Mutating a nanobody against an Immunity protein 35 domain

The starting design was a 125-residue nanobody (VHH) modelled against an Immunity protein 35 domain-containing protein from Mycobacteriales, possibly just one domain of that protein. All structures and binding effects described here were inferred by computation, and none was measured.

Target sequence: MNEMDPNTARMRAVEAIDKLAEAERLGELMIVDSAIVETKEAWYFPYDAVAFVVHGDITAALAGNVPVRVPRDGSALTYEAPAQW

Starting design: QVQLQESGGGLVQAGGSLRLSCAASGHTSSINAVGWFRQAPGKEREFVGAILWILDLTSYADSVKDRFTISRDNAKNTVYLEMNNLKPEDTAVYYCAASVDGPYPISSPRGYDYWGQGTQVTVSS

Modelled complex:
């Protein structure tokens, strides 16, 4: 059974949101580390705009920003909220 | 499909309070955020505030910060806008809107896929 290490999982999530930010012209995004959720199957990496998280511009906060789900088995990541959230 | 229905609007004197409700029905599990917007006659629709599901965070326009509070009751699929210390300039039709797709900045109406029909709030001096 292969399991991805947590730092690799986070790096993949960062790469995904960087690509999302460029594609959708959202400005700089970052992982909200304090809100990461871990299950037996996956990590869930919430993200939001740096302008909001770092600089306090609450009007820059995103809607529809479901977390990056990174499966522990190394399969493809998705944008998905944890169950019952 | 998500349906939204605002209620609780009315006439109130300056300095007064009102609580608006936004009842959601249909495919409500898909909602990522609910925003409140308002539109006075002859003006463009203005962001009031929003509540985000994932972070359980609220955000407000500067003009209403510290006077308005957004909360939700998941059991009732309802979001509330509690408005305190109302001013005549708060007079408008208030709309709730739900985001099911994204990401978009919460202050942008374009980020909201479903809209209620609005409820009138009138603040007399």
């Amino acid at each position: 059974m292969n399991e991805m290490d947590p730092n690799t999982a986070r790096m993949r999530a960062v790469e995904a949101i960087d690509k999302l930010a460029e594609a959708e012209r959202l400005g700089e995004l970052m992982i909200v580390d304090s809100a990461i959720v871990e299950t037996k199957e996956a990590w869930y990496f919430p993200y939001d705009a740096v302008a909001f998280v770092v600089h306090g511009d609450i009007t820059a906060a995103l809607a529809g920003n479901v977390p990056v789900r990174v499966p522990r088995d190394g399969s493809a990541l998705t944008y998905e909220a944890p169950a019952q959230w | 499909q998500v349906q939204l229905q605002e209620s609780g609007g009315g006439l109130v004197q300056a300095g007064g309070s009102l609580r608006l409700s936004c009842a959601a029905s249909g495919h409500t599990s898909s909602i990522n955020a609910v925003g409140w917007f308002r539109q006075a006659p002859g003006k463009e629709r203005e962001f009031v505030g929003a509540i985000l599901w994932i972070l359980d965070l609220t955000s407000y326009a500067d003009s209403v910060k510290d006077r308005f509070t957004i909360s939700r009751d998941n059991a009732k699929n309802t979001v509330y806008l509690e408005m305190n210390n109302l001013k005549p300039e708060d007079t408008a039709v208030y709309y709730c809107a739900a985001s099911v797709d994204g990401p978009y900045p919460i202050s942008s109406p374009r980020g909201y896929d479903y809209w209620g029909q609005g409820t009138q709030v009138t603040v007399s001096s």

Residues are numbered sequentially along each chain, without an antibody numbering scheme. The binder's CDR3 lay along target residues Thr59 to Asn65, which run from a helix into a loop. Binder Tyr104 and Ile106 formed backbone-to-backbone hydrogen bonds with target Ala63 and Ala61, while Ser107 bonded to the backbone of target Thr59. Binder Pro103 nestled among target Leu20, Leu26, Leu62 and Asn65, and Pro105 also met that Leu62. In CDR2, Ile54 touched target Val66 and Pro67, Leu57 met target Phe52, and Ser59 lay against target Ile58. In CDR1, Asn32 and Ala33 rested on target Gly64 and Ala63.

Mutant 1. Asparagine was put in place of binder Pro103, which sat among target Leu20, Leu26, Leu62 and Asn65. Predicted affinity decreased relative to the starting design. The mutant had no reliable placement on the target, so its contacts could not be read. A polar amide probably suited this leucine-rich patch less well than proline, whose ring also restrains the loop.

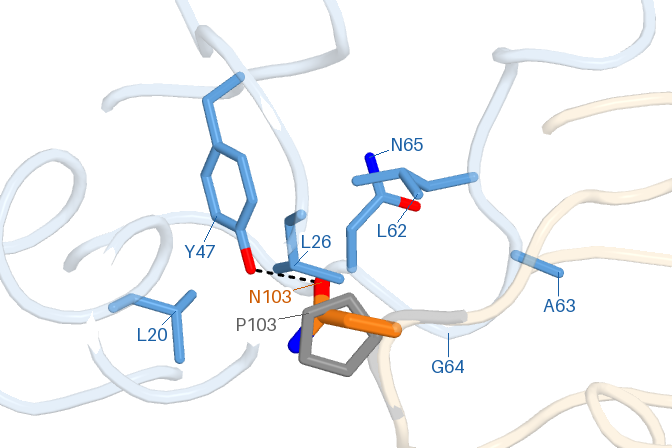
Asparagine in place of binder Pro103 near target Leu20, Leu26, Leu62 and Asn65, with the old side chain gray, the new one orange and target residues blue. Throughout, dashed lines are the polar contacts of just the one model drawn; the description keeps to bonds found in a majority of the models.

Mutant 2. Leucine went in place of binder Ser99, a CDR3 residue that only grazed target Ala63 and Gly64. The modelled interaction got much stronger, and this became the running best. Leu99 settled against Ala63 and the binder shifted: its Leu57 reached target Ile58, its Ser59 bonded to the backbone of target Thr59, and its Ile106 traded side-chain contact with target Ala61 for Thr59. The larger nonpolar side chain probably covered a surface that serine had left exposed.

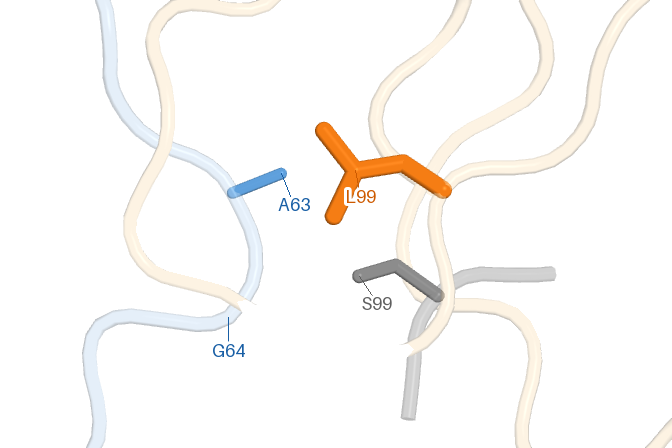
Leucine in place of binder Ser99, with target Ala63 and Gly64.

Mutant 3. Histidine was tried in place of binder Pro103, which now touched target Leu20, Tyr47 and Asn65. Predicted affinity fell sharply against the running best, and no dependable binding geometry emerged. Like asparagine, histidine is more polar than proline and frees the backbone, and either change could have been responsible.

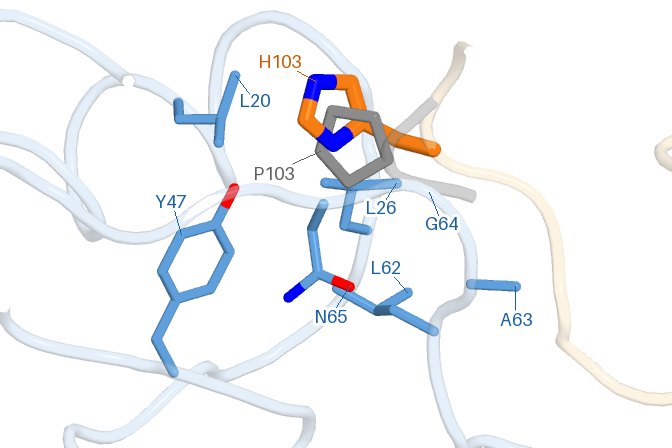
Histidine in place of binder Pro103, with target Leu20, Tyr47, Leu62 and Asn65.

Mutant 4. This mutant had glutamate in place of binder Tyr104, which hydrogen-bonded to target Glu24, leaned on Leu26 and paired its backbone with Ala63. The modelled interaction was about as strong as before, and the mutation was not kept. Glu104 lost the side-chain contacts and brought a like charge near target Glu24, but retained the backbone bond. That bond seemed to matter more than the side chain.

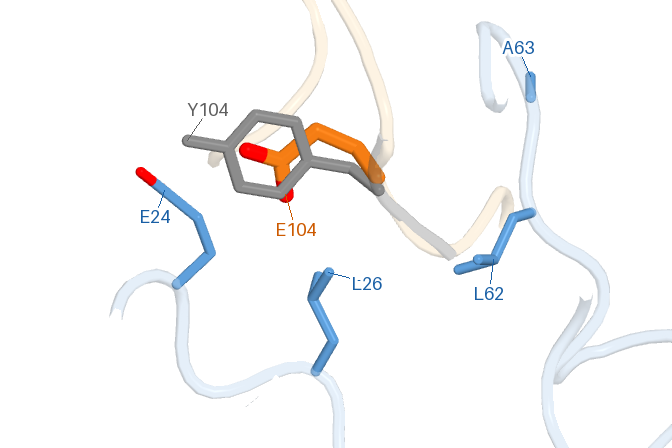
Glutamate in place of binder Tyr104, with target Glu24, Leu26 and Ala63.

Mutant 5. Tyrosine was placed at binder position 57, where leucine lay against target Phe52 and Ile58. The modelled interaction got much weaker. Tyr57 found no lasting contact, binder Ser59 moved its hydrogen bond from target Thr59 to Ile58, and binder Ile106 came off Thr59. The long, flat ring apparently could not use the hydrophobic spot that leucine occupied.

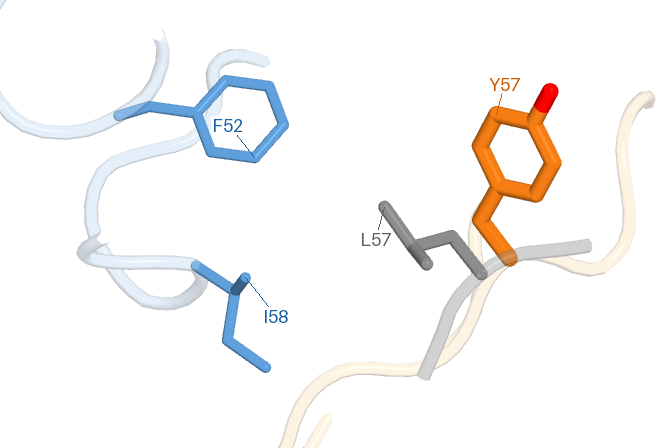
Tyrosine in place of binder Leu57, with target Phe52 and Ile58.

Mutant 6. The binder received isoleucine in place of Leu57, serine in place of Leu99, tryptophan in place of Tyr104 and lysine in place of Arg110. On the target, Leu57 had touched Phe52 and Ile58; Leu99, Ala63; and Tyr104, Glu24, Leu26 and Ala63. Arg110 had bonded to the backbone of target Glu24 and Arg25. There was a large decrease in predicted affinity. Ile57 and Lys110 held no stable contacts, Ser99 only brushed Ala63, and Trp104 kept just its backbone bond. Undoing the gain of mutant 2 probably contributed, though the mutations' effects could not be separated.

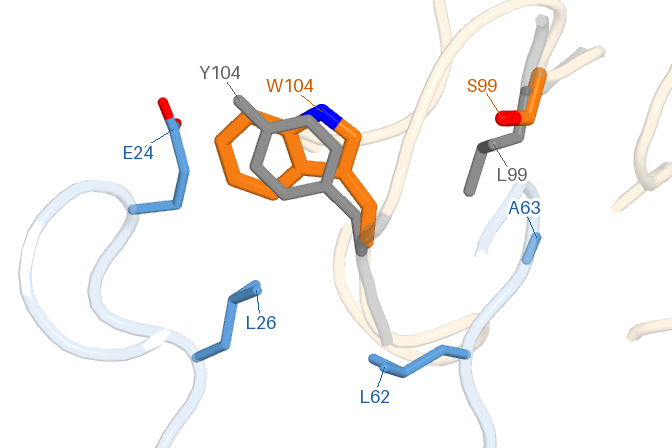
Tryptophan in place of binder Tyr104 and serine in place of Leu99, with target Glu24, Leu26, Leu62 and Ala63.

Mutant 7. Arginine went in place of binder Ile54, a CDR2 residue with no persistent target contact in the running best. Predicted affinity increased, and the mutation was carried forward alongside Leu99. Arg54 lay against Trp85, the target's last residue. Its long, flexible side chain probably supplied the reach, and a cation can interact favorably with an indole ring.

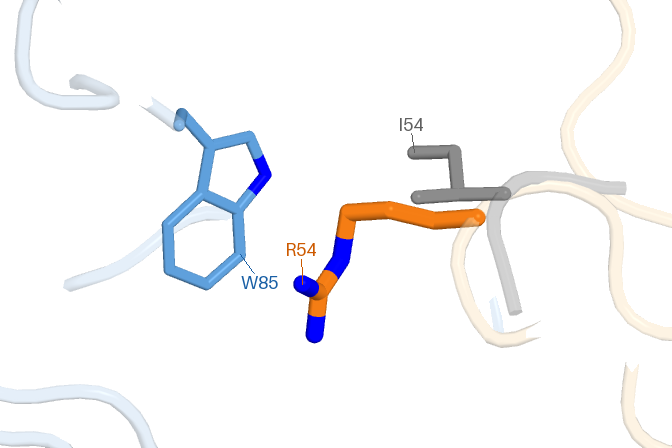
Arginine in place of binder Ile54, with target Trp85.

Mutant 8. Phenylalanine was put in place of binder Ser59, which touched target Ile58 and bonded to the backbone of target Thr59. The modelled interaction weakened compared with the new running best. The ring met target Phe52, Ile58 and Ala61, but the hydroxyl bond was gone, binder Leu57 lost both its partners, and binder Ser107 lost its backbone pairing with Thr59. The added bulk seemed to displace more useful contacts than it made.

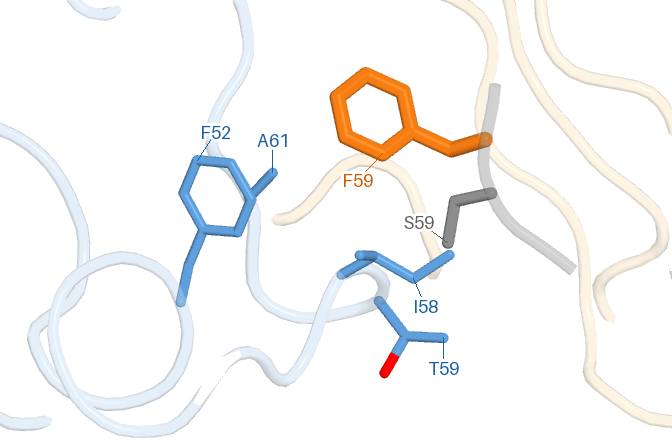
Phenylalanine in place of binder Ser59, with target Phe52, Ile58, Thr59 and Ala61.

Mutant 9. The binder's CDR3 took aspartate in place of Gly102, threonine in place of Pro105, phenylalanine in place of Ile106 and glutamate in place of Arg110. In that order, the old residues had skimmed target Ala63 and Gly64, rested on Leu62, engaged Thr59 and Ala61, and bonded to the backbone of Glu24 and Arg25. Predicted affinity dropped steeply, and the binder could not be placed with confidence. A distorted loop or repulsion near target Glu24 was plausible, but no single cause was isolated.

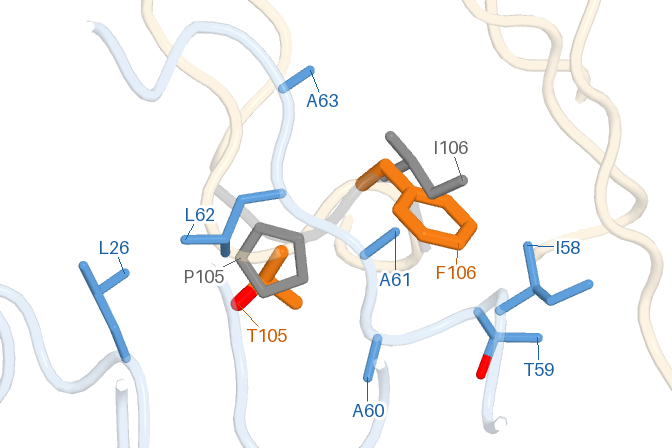
Phenylalanine in place of binder Ile106 and threonine in place of Pro105, overlaid on the earlier design's pose, with target Thr59, Ala61 and Leu62.

Mutant 10. Proline went in place of binder Ser107, which sat against target Thr59 and bonded to its backbone through both main chain and side chain. The modelled interaction became far weaker. Pro107 still touched Thr59 but formed neither bond. Binder Phe47 and Ser59 also lost their links to Thr59, and binder Pro103 left target Tyr47. Proline has neither an amide hydrogen nor a hydroxyl, which likely explained the cost.

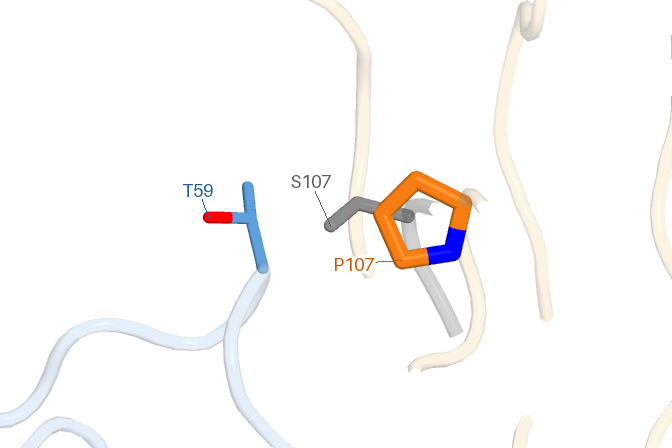
Proline in place of binder Ser107, with target Thr59.

Mutant 11. Tyrosine was tried in place of binder Arg54, the partner of target Trp85. Predicted affinity decreased. Like the earlier isoleucine, Tyr54 made no enduring contact, suggesting that arginine's reach or charge counted for more here than a nonpolar or aromatic surface.

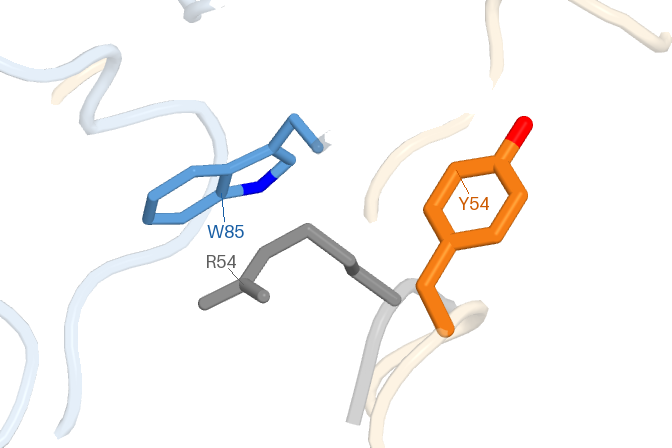
Tyrosine in place of binder Arg54, with target Trp85.

Mutant 12. Isoleucine was put in place of binder Thr58, which made only glancing contact with target Ile58. Predicted affinity was essentially unchanged, and threonine stayed. The new side chain was just as peripheral, which probably explained the indifference, although binder Pro105 picked up target Ala60.

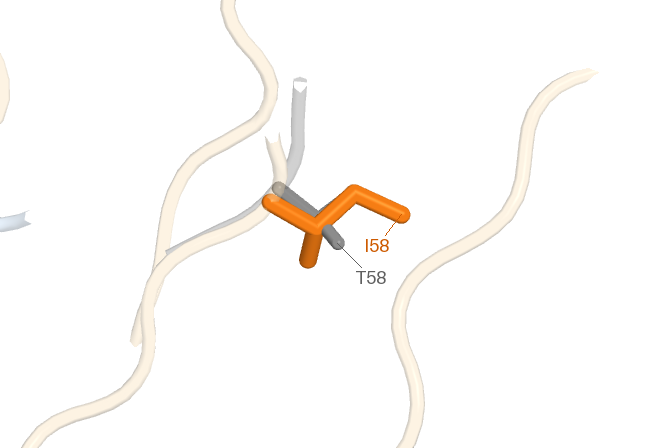
Isoleucine in place of binder Thr58, with no target residue near enough to be drawn.

Mutant 13. This mutant carried phenylalanine in place of binder Leu52, a CDR2 residue resting on target Ala63. The modelled interaction held level, so leucine was retained. The ring spread across target Ala61, Leu62 and Ala63, while binder Arg54 lost target Trp85 and binder Leu57 lost target Phe52. Gains and losses appeared to cancel.

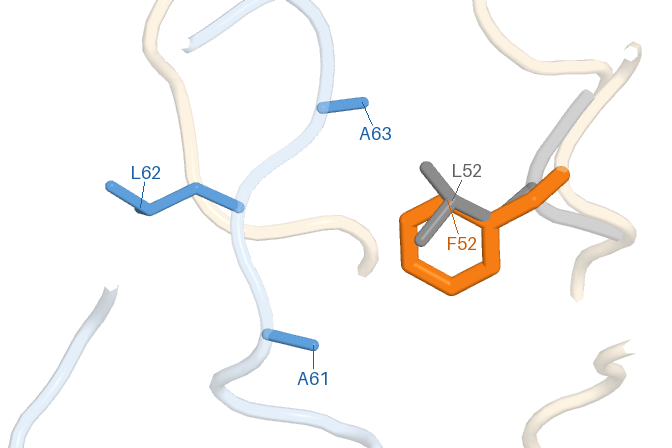
Phenylalanine in place of binder Leu52, with target Ala61, Leu62 and Ala63.

Mutant 14. The binder received methionine in place of Ala33, glutamate in place of Leu52, histidine in place of Pro103 and tryptophan in place of Arg110. Ala33 had grazed target Ala63 and Leu52 had rested on it; Pro103 had met target Leu20, Tyr47 and Asn65; Arg110 had bonded to the backbone of target Glu24 and Arg25. Predicted affinity decreased greatly, with no trustworthy pose. His103 alone had done the same in mutant 3, so little could be learned about the other mutations.

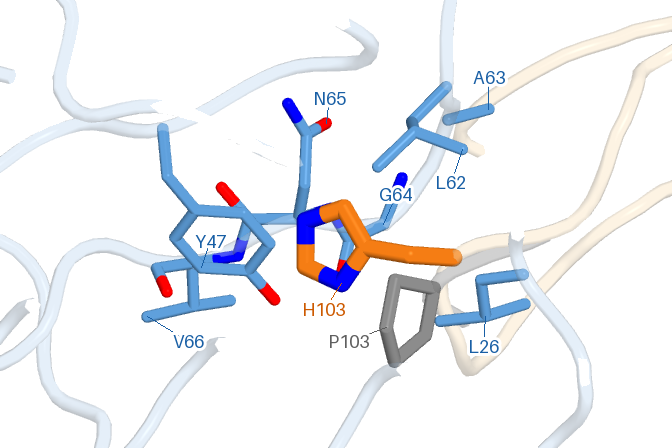
Histidine in place of binder Pro103, overlaid on the earlier design's pose, with target Leu26, Tyr47, Leu62 and Asn65.

Mutant 15. The binder took proline in place of Thr58, phenylalanine in place of Leu99, valine in place of Ile106 and valine in place of Pro109. Thr58 had skimmed target Ile58, Leu99 had covered target Ala63, Ile106 had engaged target Thr59 and Ala61, and Pro109 had no regular partner. The modelled interaction got stronger, and all four mutations entered the running best.

Each new residue kept its predecessor's contact pattern. Elsewhere, binder Arg110 gained a salt bridge with target Glu24 while releasing Arg25, and binder Pro105 reached target Ala60. Binder Ser59 exchanged its hydrogen bond to target Thr59 for simple contact, and binder Pro103 left target Tyr47. A subtle reseating of CDR3 may have helped, but no one mutation could be credited.

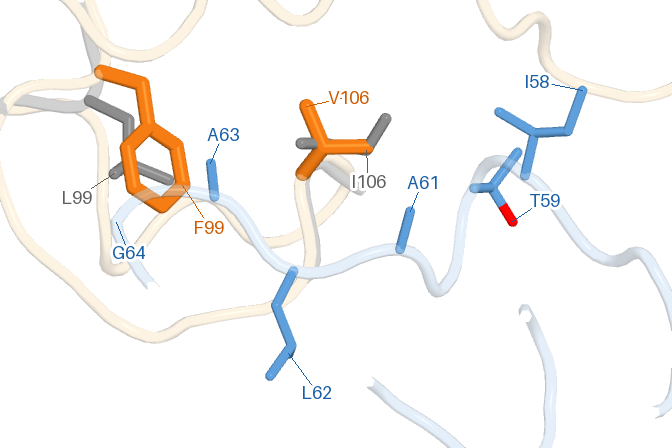
Valine in place of binder Ile106 and phenylalanine in place of Leu99, with target Thr59, Ala61 and Ala63.

Mutant 16. Threonine went in place of binder Asn32, which lay against target Gly64. Predicted affinity stayed about the same, and the mutation was dropped. Thr32 only brushed target Ala63 and Gly64, so the original contact probably contributed little.

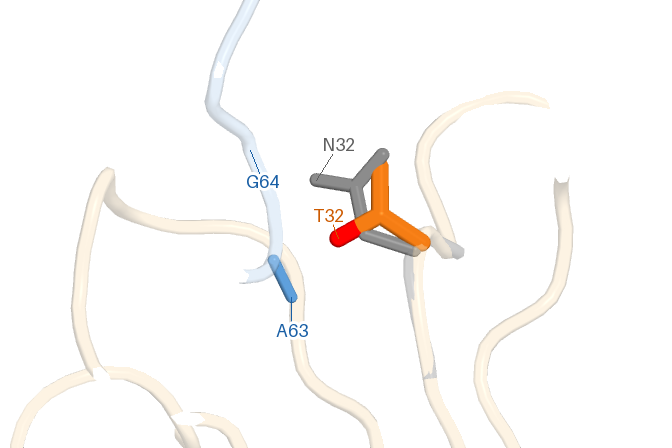
Threonine in place of binder Asn32, with target Ala63 and Gly64.

Mutant 17. Tryptophan was put in place of binder Tyr104, whose one steady contact by now was its backbone bond to target Ala63. The modelled interaction showed no real change, and tyrosine remained. Trp104 preserved the bond and added nothing, again suggesting that this position worked through its main chain.

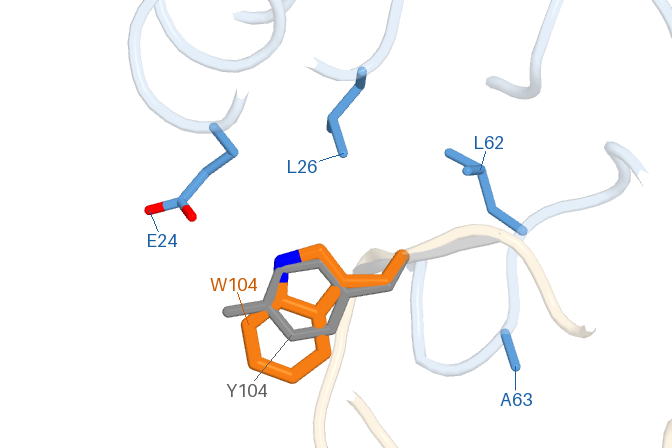
Tryptophan in place of binder Tyr104, with target Glu24, Leu26 and Ala63.

Mutant 18. The binder received lysine in place of Leu52, isoleucine in place of Leu57, proline in place of Asp101 and aspartate in place of Pro105. In that order, the old residues had touched target Ala63, lain against Phe52 and Ile58, grazed Ala63 and Gly64, and rested on Ala60 and Leu62. Predicted affinity was far lower, and the model gave no convincing placement. Charges at two nonpolar contacts and the relocation of a loop proline were both plausible causes, but neither was tested alone.

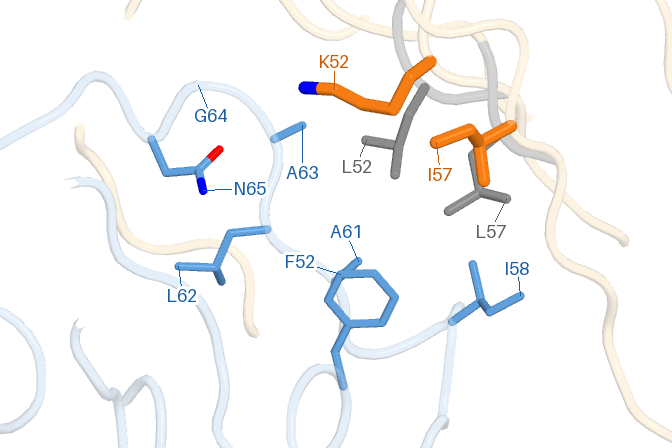
Lysine in place of binder Leu52 and isoleucine in place of Leu57, overlaid on the earlier design's pose, with target Phe52, Ile58 and Ala63.

The overall best was mutant 15, which differed from the start by Arg54, Pro58, Phe99, Val106 and Val109. Its interface was modelled with confidence, and its predicted affinity was far above that of the starting design.

Final design: QVQLQESGGGLVQAGGSLRLSCAASGHTSSINAVGWFRQAPGKEREFVGAILWRLDLPSYADSVKDRFTISRDNAKNTVYLEMNNLKPEDTAVYYCAAFVDGPYPVSSVRGYDYWGQGTQVTVSS

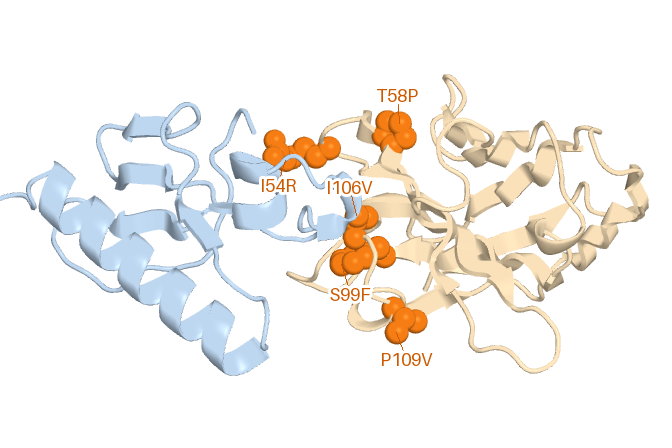
The whole final complex, with the target pale blue, the binder pale orange and the side chains that differ from the start as orange spheres.

The predictions favored a binder whose CDR3 pairs its backbone with target Ala63, Ala61 and Thr59 through positions 104, 106 and 107. The side chain at 104 was flexible in identity, 106 accommodated isoleucine or valine, and 107 did far better as serine than as proline. Around this core, the favored binder residues were leucine or phenylalanine at 99 and 52 over target Ala63, proline at 103 beside target Leu20, leucine at 57 against target Phe52 and Ile58, a small serine at 59, and arginine at 54 reaching target Trp85. Binder Pro105 on target Leu62 and Arg110 at target Glu24 also looked worth keeping, though neither was changed alone.

The predictions argued against polar replacements for binder Pro103, serine at 99, proline at 107, and aromatic rings at 54, 57 or 59. Extra contacts at one position brought no predicted gain when they cost neighboring residues theirs.